Mutating a Helical Minibinder Against a Bacterial Aldolase

The surface covered by the binder consisted of one exposed helix face and a neighboring strand with its flanking loops, on 2-dehydro-3-deoxyphosphogluconate aldolase from Bacillota. Acidic and amide side chains lay along the helix, a methionine and a valine formed a small nonpolar patch, and the loops offered backbone groups for hydrogen bonding. All structures and outcomes here were computed rather than measured, so every effect on binding should be read as a prediction.

The target sequence was: MSKDYDAVKELGLCVLHVGINADGDEDAMRIAQEFQDLMGFLPRVGNSSIFSSDLIEIMKKDGPGEKGHIAIGTHDVKAAAEFFEKRGMGLKKETEKYTEDGRLMFVYLDKQIAGFAIHLKLY

The starting minibinder, 90 residues long, was: SAAAAERTLEHMRRLREYLREYQQYYNLLKQAQRNGGSAEEIAELRAKVERDQAEMAAIVQQIEADGVKLSKKDSNVVMQVKYILRQAAQ

Predicted structure:
Amino acid sequence: MSKDYDAVKELGLCVLHVGINADGDEDAMRIAQEFQDLMGFLPRVGNSSIFSSDLIEIMKKDGPGEKGHIAIGTHDVKAAAEFFEKRGMGLKKETEKYTEDGRLMFVYLDKQIAGFAIHLKLY
Amino acid sequence: SAAAAERTLEHMRRLREYLREYQQYYNLLKQAQRNGGSAEEIAELRAKVERDQAEMAAIVQQIEADGVKLSKKDSNVVMQVKYILRQAAQ
Repeated sequence: MSKDYDAVKELGLCVLHVGINADGDEDAMRIAQEFQDLMGFLPRVGNSSIFSSDLIEIMKKDGPGEKGHIAIGTHDVKAAAEFFEKRGMGLKKETEKYTEDGRLMFVYLDKQIAGFAIHLKLY
Repeated sequence: SAAAAERTLEHMRRLREYLREYQQYYNLLKQAQRNGGSAEEIAELRAKVERDQAEMAAIVQQIEADGVKLSKKDSNVVMQVKYILRQAAQ
């Protein structure tokens, strides 16, 4: 009898958004307009990106990952990162962000999978 | 000036309100057009979209006339509105 470990269930993992890389503000707005016209997603323009709903983040330039990025949410970023490190998926430590009370809230993983950068985010 | 800065803060509040309203009516208009809504429904929604566009255009002109340097957050909103207005003119 074997026990099945389910990292998704154990760490409370979910996909928060998918990141798309654009080539400047005009290109990012064009992509956001397509999402609005075809899928009804409302754009929210930020400094480095435009969110088409909470599901799609369009990076205005210099976006991470060859093909984009996947934002993985968890209720405990430190625990998730430690689990992933034991399996050989490290952290890009320079990307770490912390809450005011010192909890790790955001970090990119150090490897891409299928051309996608992956970050963890506290939700 | 302090007066221009205060006017700009009020203009940005109004711009955000009209942008939010515009986004809702624009999506309703696109939905009605794609789902075969009545000509009356489409005309009403189009009129609301166009009214919001006109209000946003006037506010942007006022902001630019005052010449106050915008925060990055506010300039993103103005850029979004200007993109909308350019697309509407085509």

Two binder helices met this surface. From helix 1, Gln23, Tyr26, Asn27, Lys30 and Arg34 reached the target between Gln36 and Pro43. From helix 3, Lys72, Asn76, Met79, Gln80 and Tyr83 covered the region around the target's Met29, Val45 and Asn47, while Arg86 formed a salt bridge with target Glu26. Each mutant was made from the best design so far, called the incumbent, and compared with it.

Once Y83P was introduced, the predicted interaction with the target weakened sharply. Binder Tyr83 had rested against target Met29, and with proline the binder could not be placed reliably. Proline lacks both the aromatic ring and the backbone NH that a helix uses for hydrogen bonding, so lost packing and a distorted helix 3 were both plausible causes.

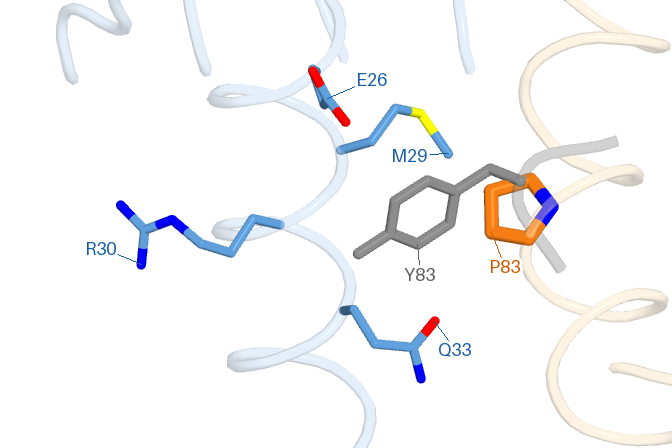
Y83P is shown with the old side chain in gray, the new one in orange, and target Glu26, Met29, Arg30 and Gln33 in blue. These views use one predicted model apiece and draw its polar contacts as dashes; the description keeps to bonds found in a majority of the models.

In terms of predicted binding, Y26H made the binder inferior to the incumbent. Tyr26, on helix 1, had lain against target Gln36 and Asp37 and hydrogen-bonded to the latter. The mutant's position on the target was uncertain, but the shorter histidine may have been unable to supply the same packing and reach.

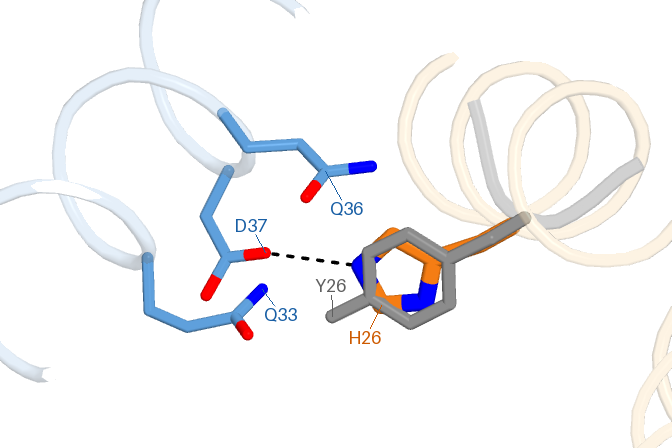
Y26H is shown beside target Gln33, Gln36 and Asp37.

Y83A made computed binding much weaker. The ring that had covered target Met29 was gone, and no dependable binding arrangement emerged. Because alanine suits a helix well, this mutant suggested that losing the tyrosine side chain was costly even without the backbone strain of proline.

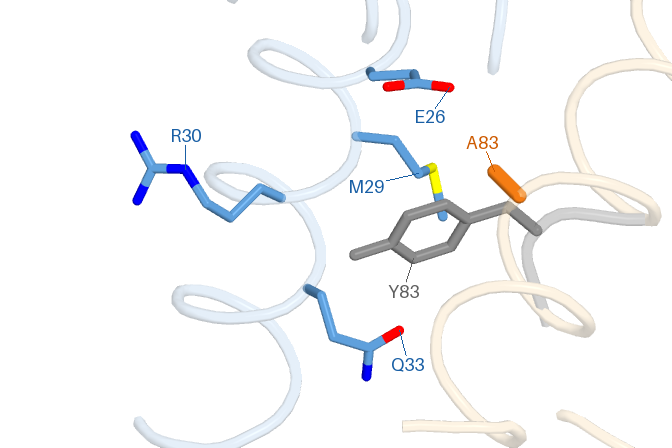
Y83A is shown with target Glu26, Met29, Arg30 and Gln33.

For N76Y, the prediction was a severe impairment of binding. Asn76, on helix 3, had fitted against target Val45 and Gly46, hydrogen-bonding to the Gly46 backbone and to Asn47 and Lys60. The mutant had no well-defined placement. A bulky ring probably could not reproduce what the compact amide did so close to the target's backbone.

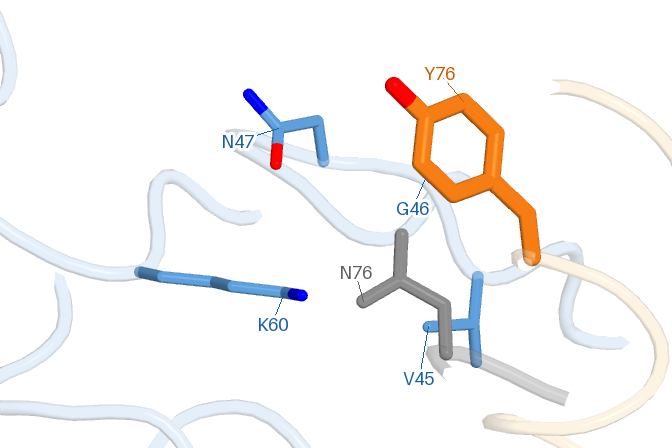
N76Y is shown among target Val45, Gly46, Asn47 and Lys60.

In the K72S mutant, the modeled bond with the target was about as strong as in the incumbent. Lys72, on helix 3, had leaned on target Asn47, which serine only grazed. That contact appeared to contribute little, and with no clear gain the mutation was not kept.

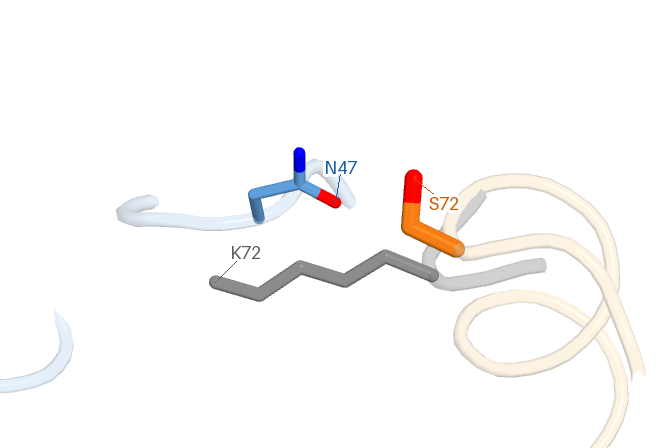
K72S is shown next to target Asn47.

K72D was predicted to be neutral for binding, relative to the incumbent. Aspartate, like serine, gave up most of the contact with target Asn47. Since even a reversed charge was tolerated, the lysine's positive charge seemed unimportant here.

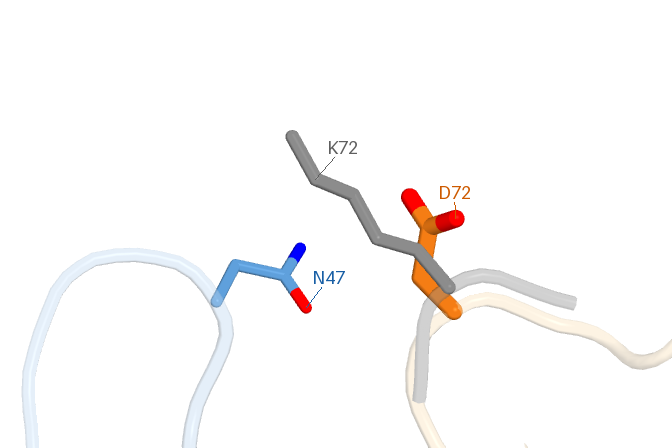
K72D is shown next to target Asn47.

With K72I in place, the predicted interaction weakened, and the binder's orientation became uncertain. Losing the lysine's contact with target Asn47 could hardly explain this, because serine and aspartate had largely lost it too. More likely a nonpolar, β-branched side chain was poorly suited to a site where the three polar residues had served about equally.

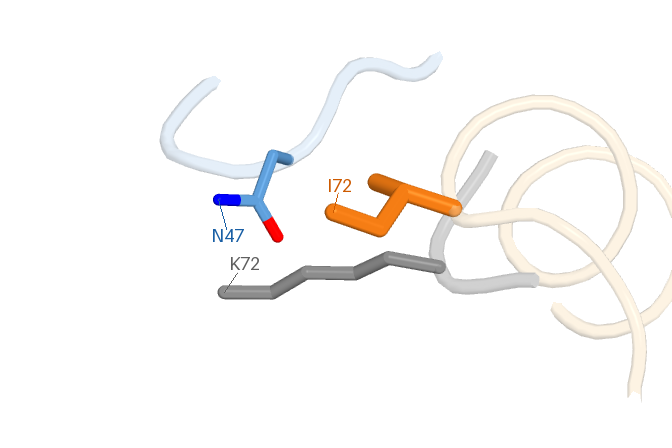
K72I is shown next to target Asn47.

As modeled, N35G made the binder superior to the incumbent at binding the target. Neither the asparagine nor the glycine at this helix 1 position kept any contact with the target, so the contacts did not explain the gain. Glycine can adopt backbone angles useful where a helix ends, which was one possible reason. This mutant became the incumbent, and Gly35 was carried forward.

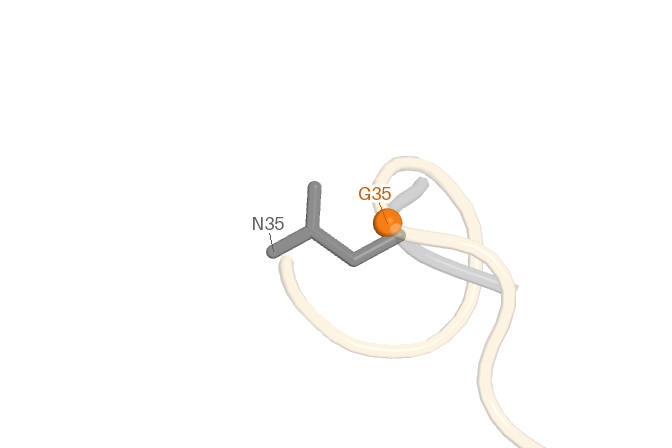
N35G is shown with no target residue close enough to be drawn.

Q87K made predicted binding little different. Both glutamine and lysine at this helix 3 position merely brushed target Glu26. Placing a positive charge near an acid was evidently not enough to produce a salt bridge, and Gln87 stayed.

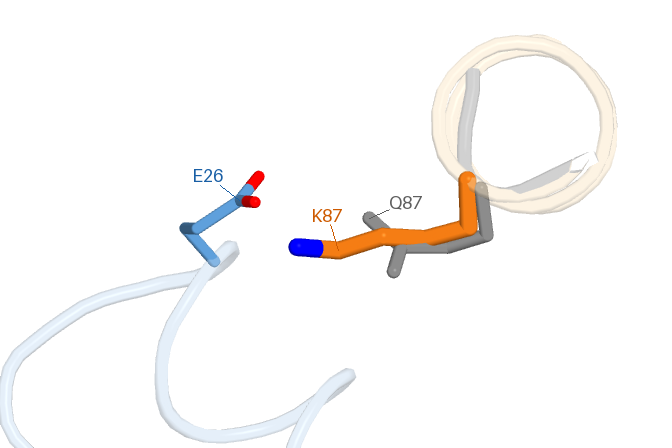
Q87K is shown near target Glu26.

For Q80A, the computed result was a large impairment of binding. In the incumbent, binder Gln80 lay against target Val45, whereas the alanine mutant found no trustworthy fit. Although glutamine is polar at its tip, its methylene groups can cover nonpolar surface, and a lone methyl group was presumably too short to do so.

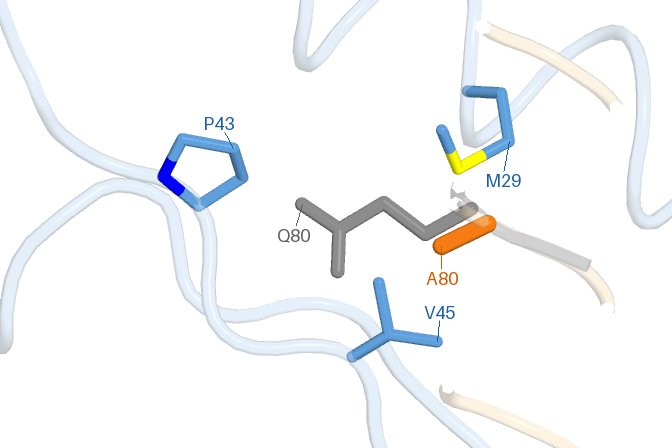
Q80A is shown with target Met29, Pro43 and Val45.

In the R16E mutant, predicted binding was about as strong as in the incumbent. This helix 1 position made no lasting contact with the target as either arginine or glutamate, which was consistent with its indifference to charge. Arg16 was retained.

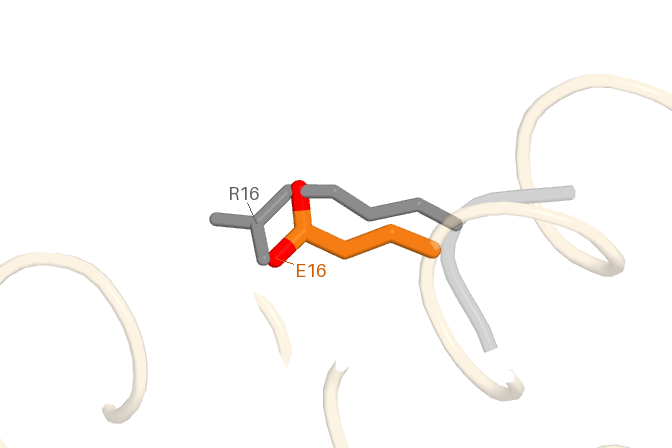
R16E is shown with no target residue within drawing range.

Y83R was expected, relative to the incumbent, to be highly detrimental to binding. Binder Tyr83 had been lying against target Glu26 and Met29, and the mutant could not be positioned with confidence. Arginine is long and could in principle pair with the glutamate, yet it fared badly, as proline and alanine had. Together the three mutants pointed to a need for a broad aromatic surface over Met29.

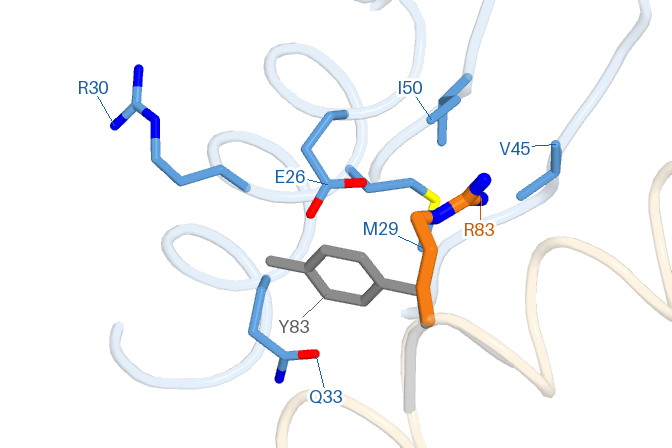
Y83R is laid onto the earlier design's pose, with target Glu26, Met29, Arg30, Gln33, Val45 and Ile50.

Once M79W was introduced, the predicted interaction strengthened greatly. Binder Met79 had touched only target Met29 in the incumbent, whereas tryptophan spread across Asp25, Met29 and Val45. The neighboring binder residue, Gln80, also gained a hydrogen bond to the backbone of target Pro43. The large, flat indole probably covered the nonpolar patch more completely and helped seat helix 3. This mutant, carrying Gly35 and Trp79, became the incumbent.

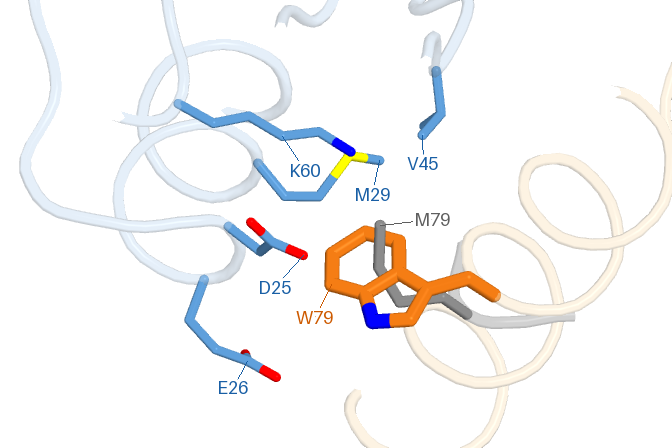
M79W is shown with target Asp25, Glu26, Met29, Val45 and Lys60.

In terms of computed binding, R16E, now tried alongside Trp79, left the binder on par with the incumbent. Again neither side chain engaged the target steadily. The change on helix 3 had apparently not made this helix 1 position any more important, and the mutation was dropped.

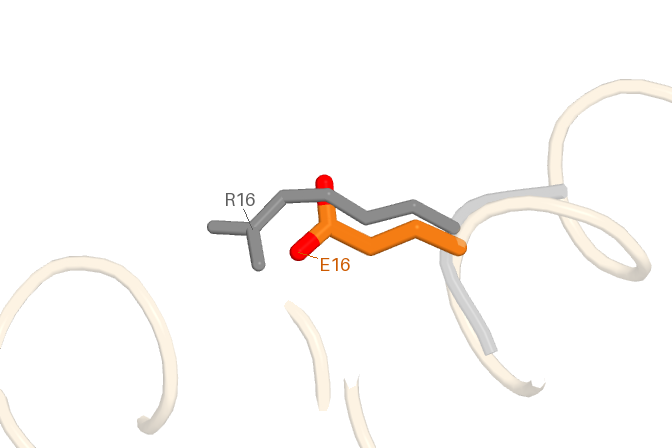
R16E is shown without target residues, as none lay close enough.

K73D made no appreciable difference to predicted binding. Although it adjoined Lys72 on helix 3, position 73 had no persistent contact with the target before or after the charge reversal. The incumbent was unchanged.

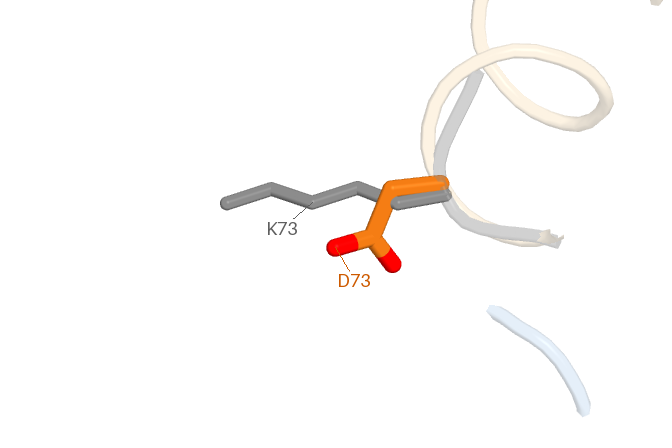
K73D is shown with no target residue near enough to appear.

For N27K, the modeled outcome was a major impairment of binding. Asn27, on helix 1, had hydrogen-bonded to target Gln36 and the backbone of Gly40, while lysine only skimmed Gly40. Binder Gln23 also lost its hydrogen bond to target Gln36, though it gained packing against Leu42. A short amide can both donate and accept hydrogen bonds, and the longer lysine, which can only donate, probably upset this local network.

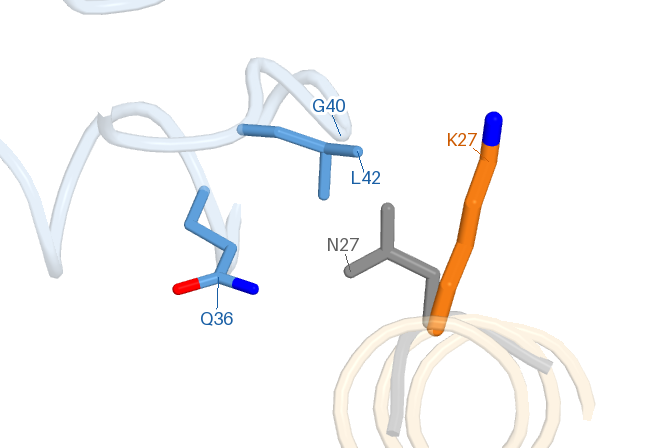
N27K is shown beside target Gln36, Gly40 and Leu42.

In the D74G mutant, the computed hold on the target was about as strong as in the incumbent. Neither residue made steady contact with the target. Glycine often destabilizes helices, but any such cost at this point in helix 3 did not show in the outcome. Asp74 remained.

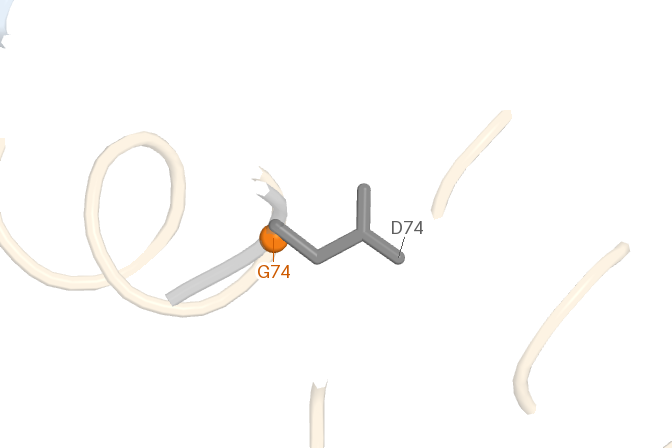
D74G is shown with no target residue close enough to be drawn.

Y26L was predicted, relative to the incumbent, to be detrimental to binding. Leucine scarcely reached target Gln36 and lost the tyrosine's packing and hydrogen bond with Asp37. Binder Lys30 gained a salt bridge to target Asp37, and binder Tyr83 gained contact with target Gln33, but these evidently did not compensate. Taken with the histidine mutant, this suggested that the site favored tyrosine's combination of a long aromatic side chain and a terminal hydroxyl.

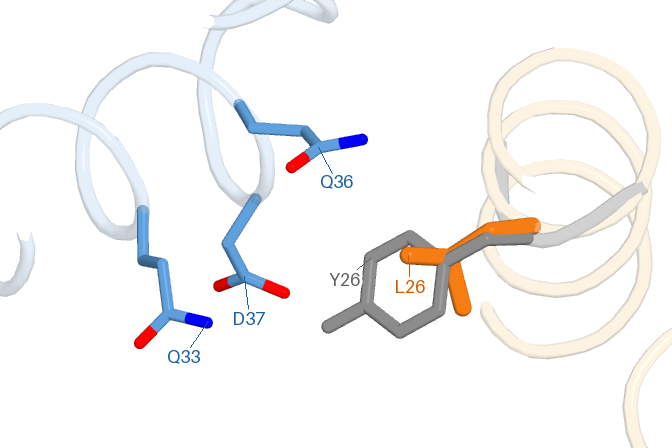
Y26L is shown beside target Gln33, Gln36 and Asp37.

After R34N was introduced, the predicted interaction persisted essentially unaltered. Arg34, on helix 1, had lain against target Asp37 and hydrogen-bonded to its backbone, and asparagine kept neither contact. These contacts at the rim of the interface were perhaps too exposed to water to contribute much. The mutation was not kept.

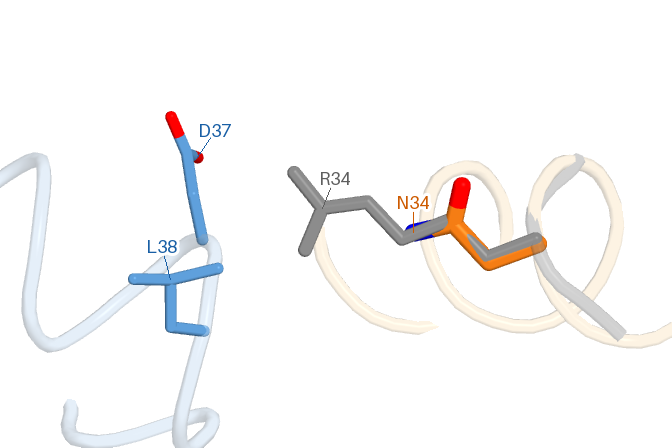
R34N is shown near target Asp37 and Leu38.

The best design overall carried N35G and M79W, and it was predicted to bind far better than the starting design, with a confidently modeled interface. Its sequence was: SAAAAERTLEHMRRLREYLREYQQYYNLLKQAQRGGGSAEEIAELRAKVERDQAEMAAIVQQIEADGVKLSKKDSNVVWQVKYILRQAAQ

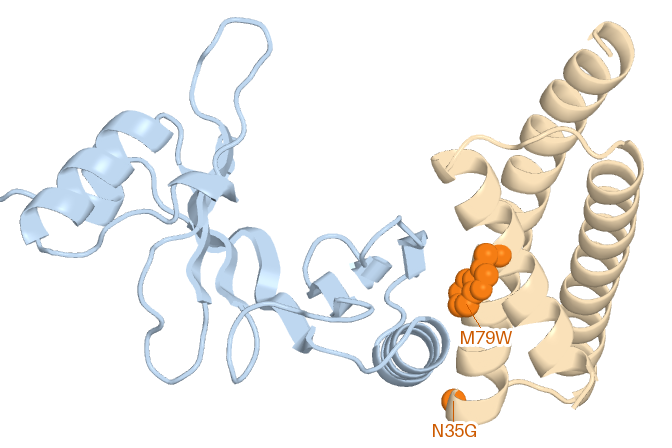
The final complex is shown with the target in pale blue, the binder in pale orange, and the N35G and M79W sites as orange spheres.

The predictions favored a binder that covered the target's Met29 and Val45 patch from helix 3, with a large aromatic residue at position 79, tyrosine at 83, and the reach of glutamine at 80. On either side they favored closely fitted polar groups: binder Asn76 at the target's Gly46 and Asn47 loop, binder Asn27 between target Gln36 and Gly40, and binder Tyr26 against target Gln36 and Asp37. Glycine was preferred to asparagine at binder position 35, for reasons the contacts did not reveal. Binder Gln23 and Arg86 kept their polar contacts but were never mutated, so their importance remained untested.

The changes to avoid, according to the predictions, were removing the ring at binder position 83, substituting histidine or leucine at 26, trimming 80 to alanine, putting longer or bulkier residues in place of the asparagines at 27 and 76, and placing isoleucine at 72, where polar residues were tolerated. Positions 16, 34, 73, 74 and 87 accepted the substitutions tried with little predicted effect on binding.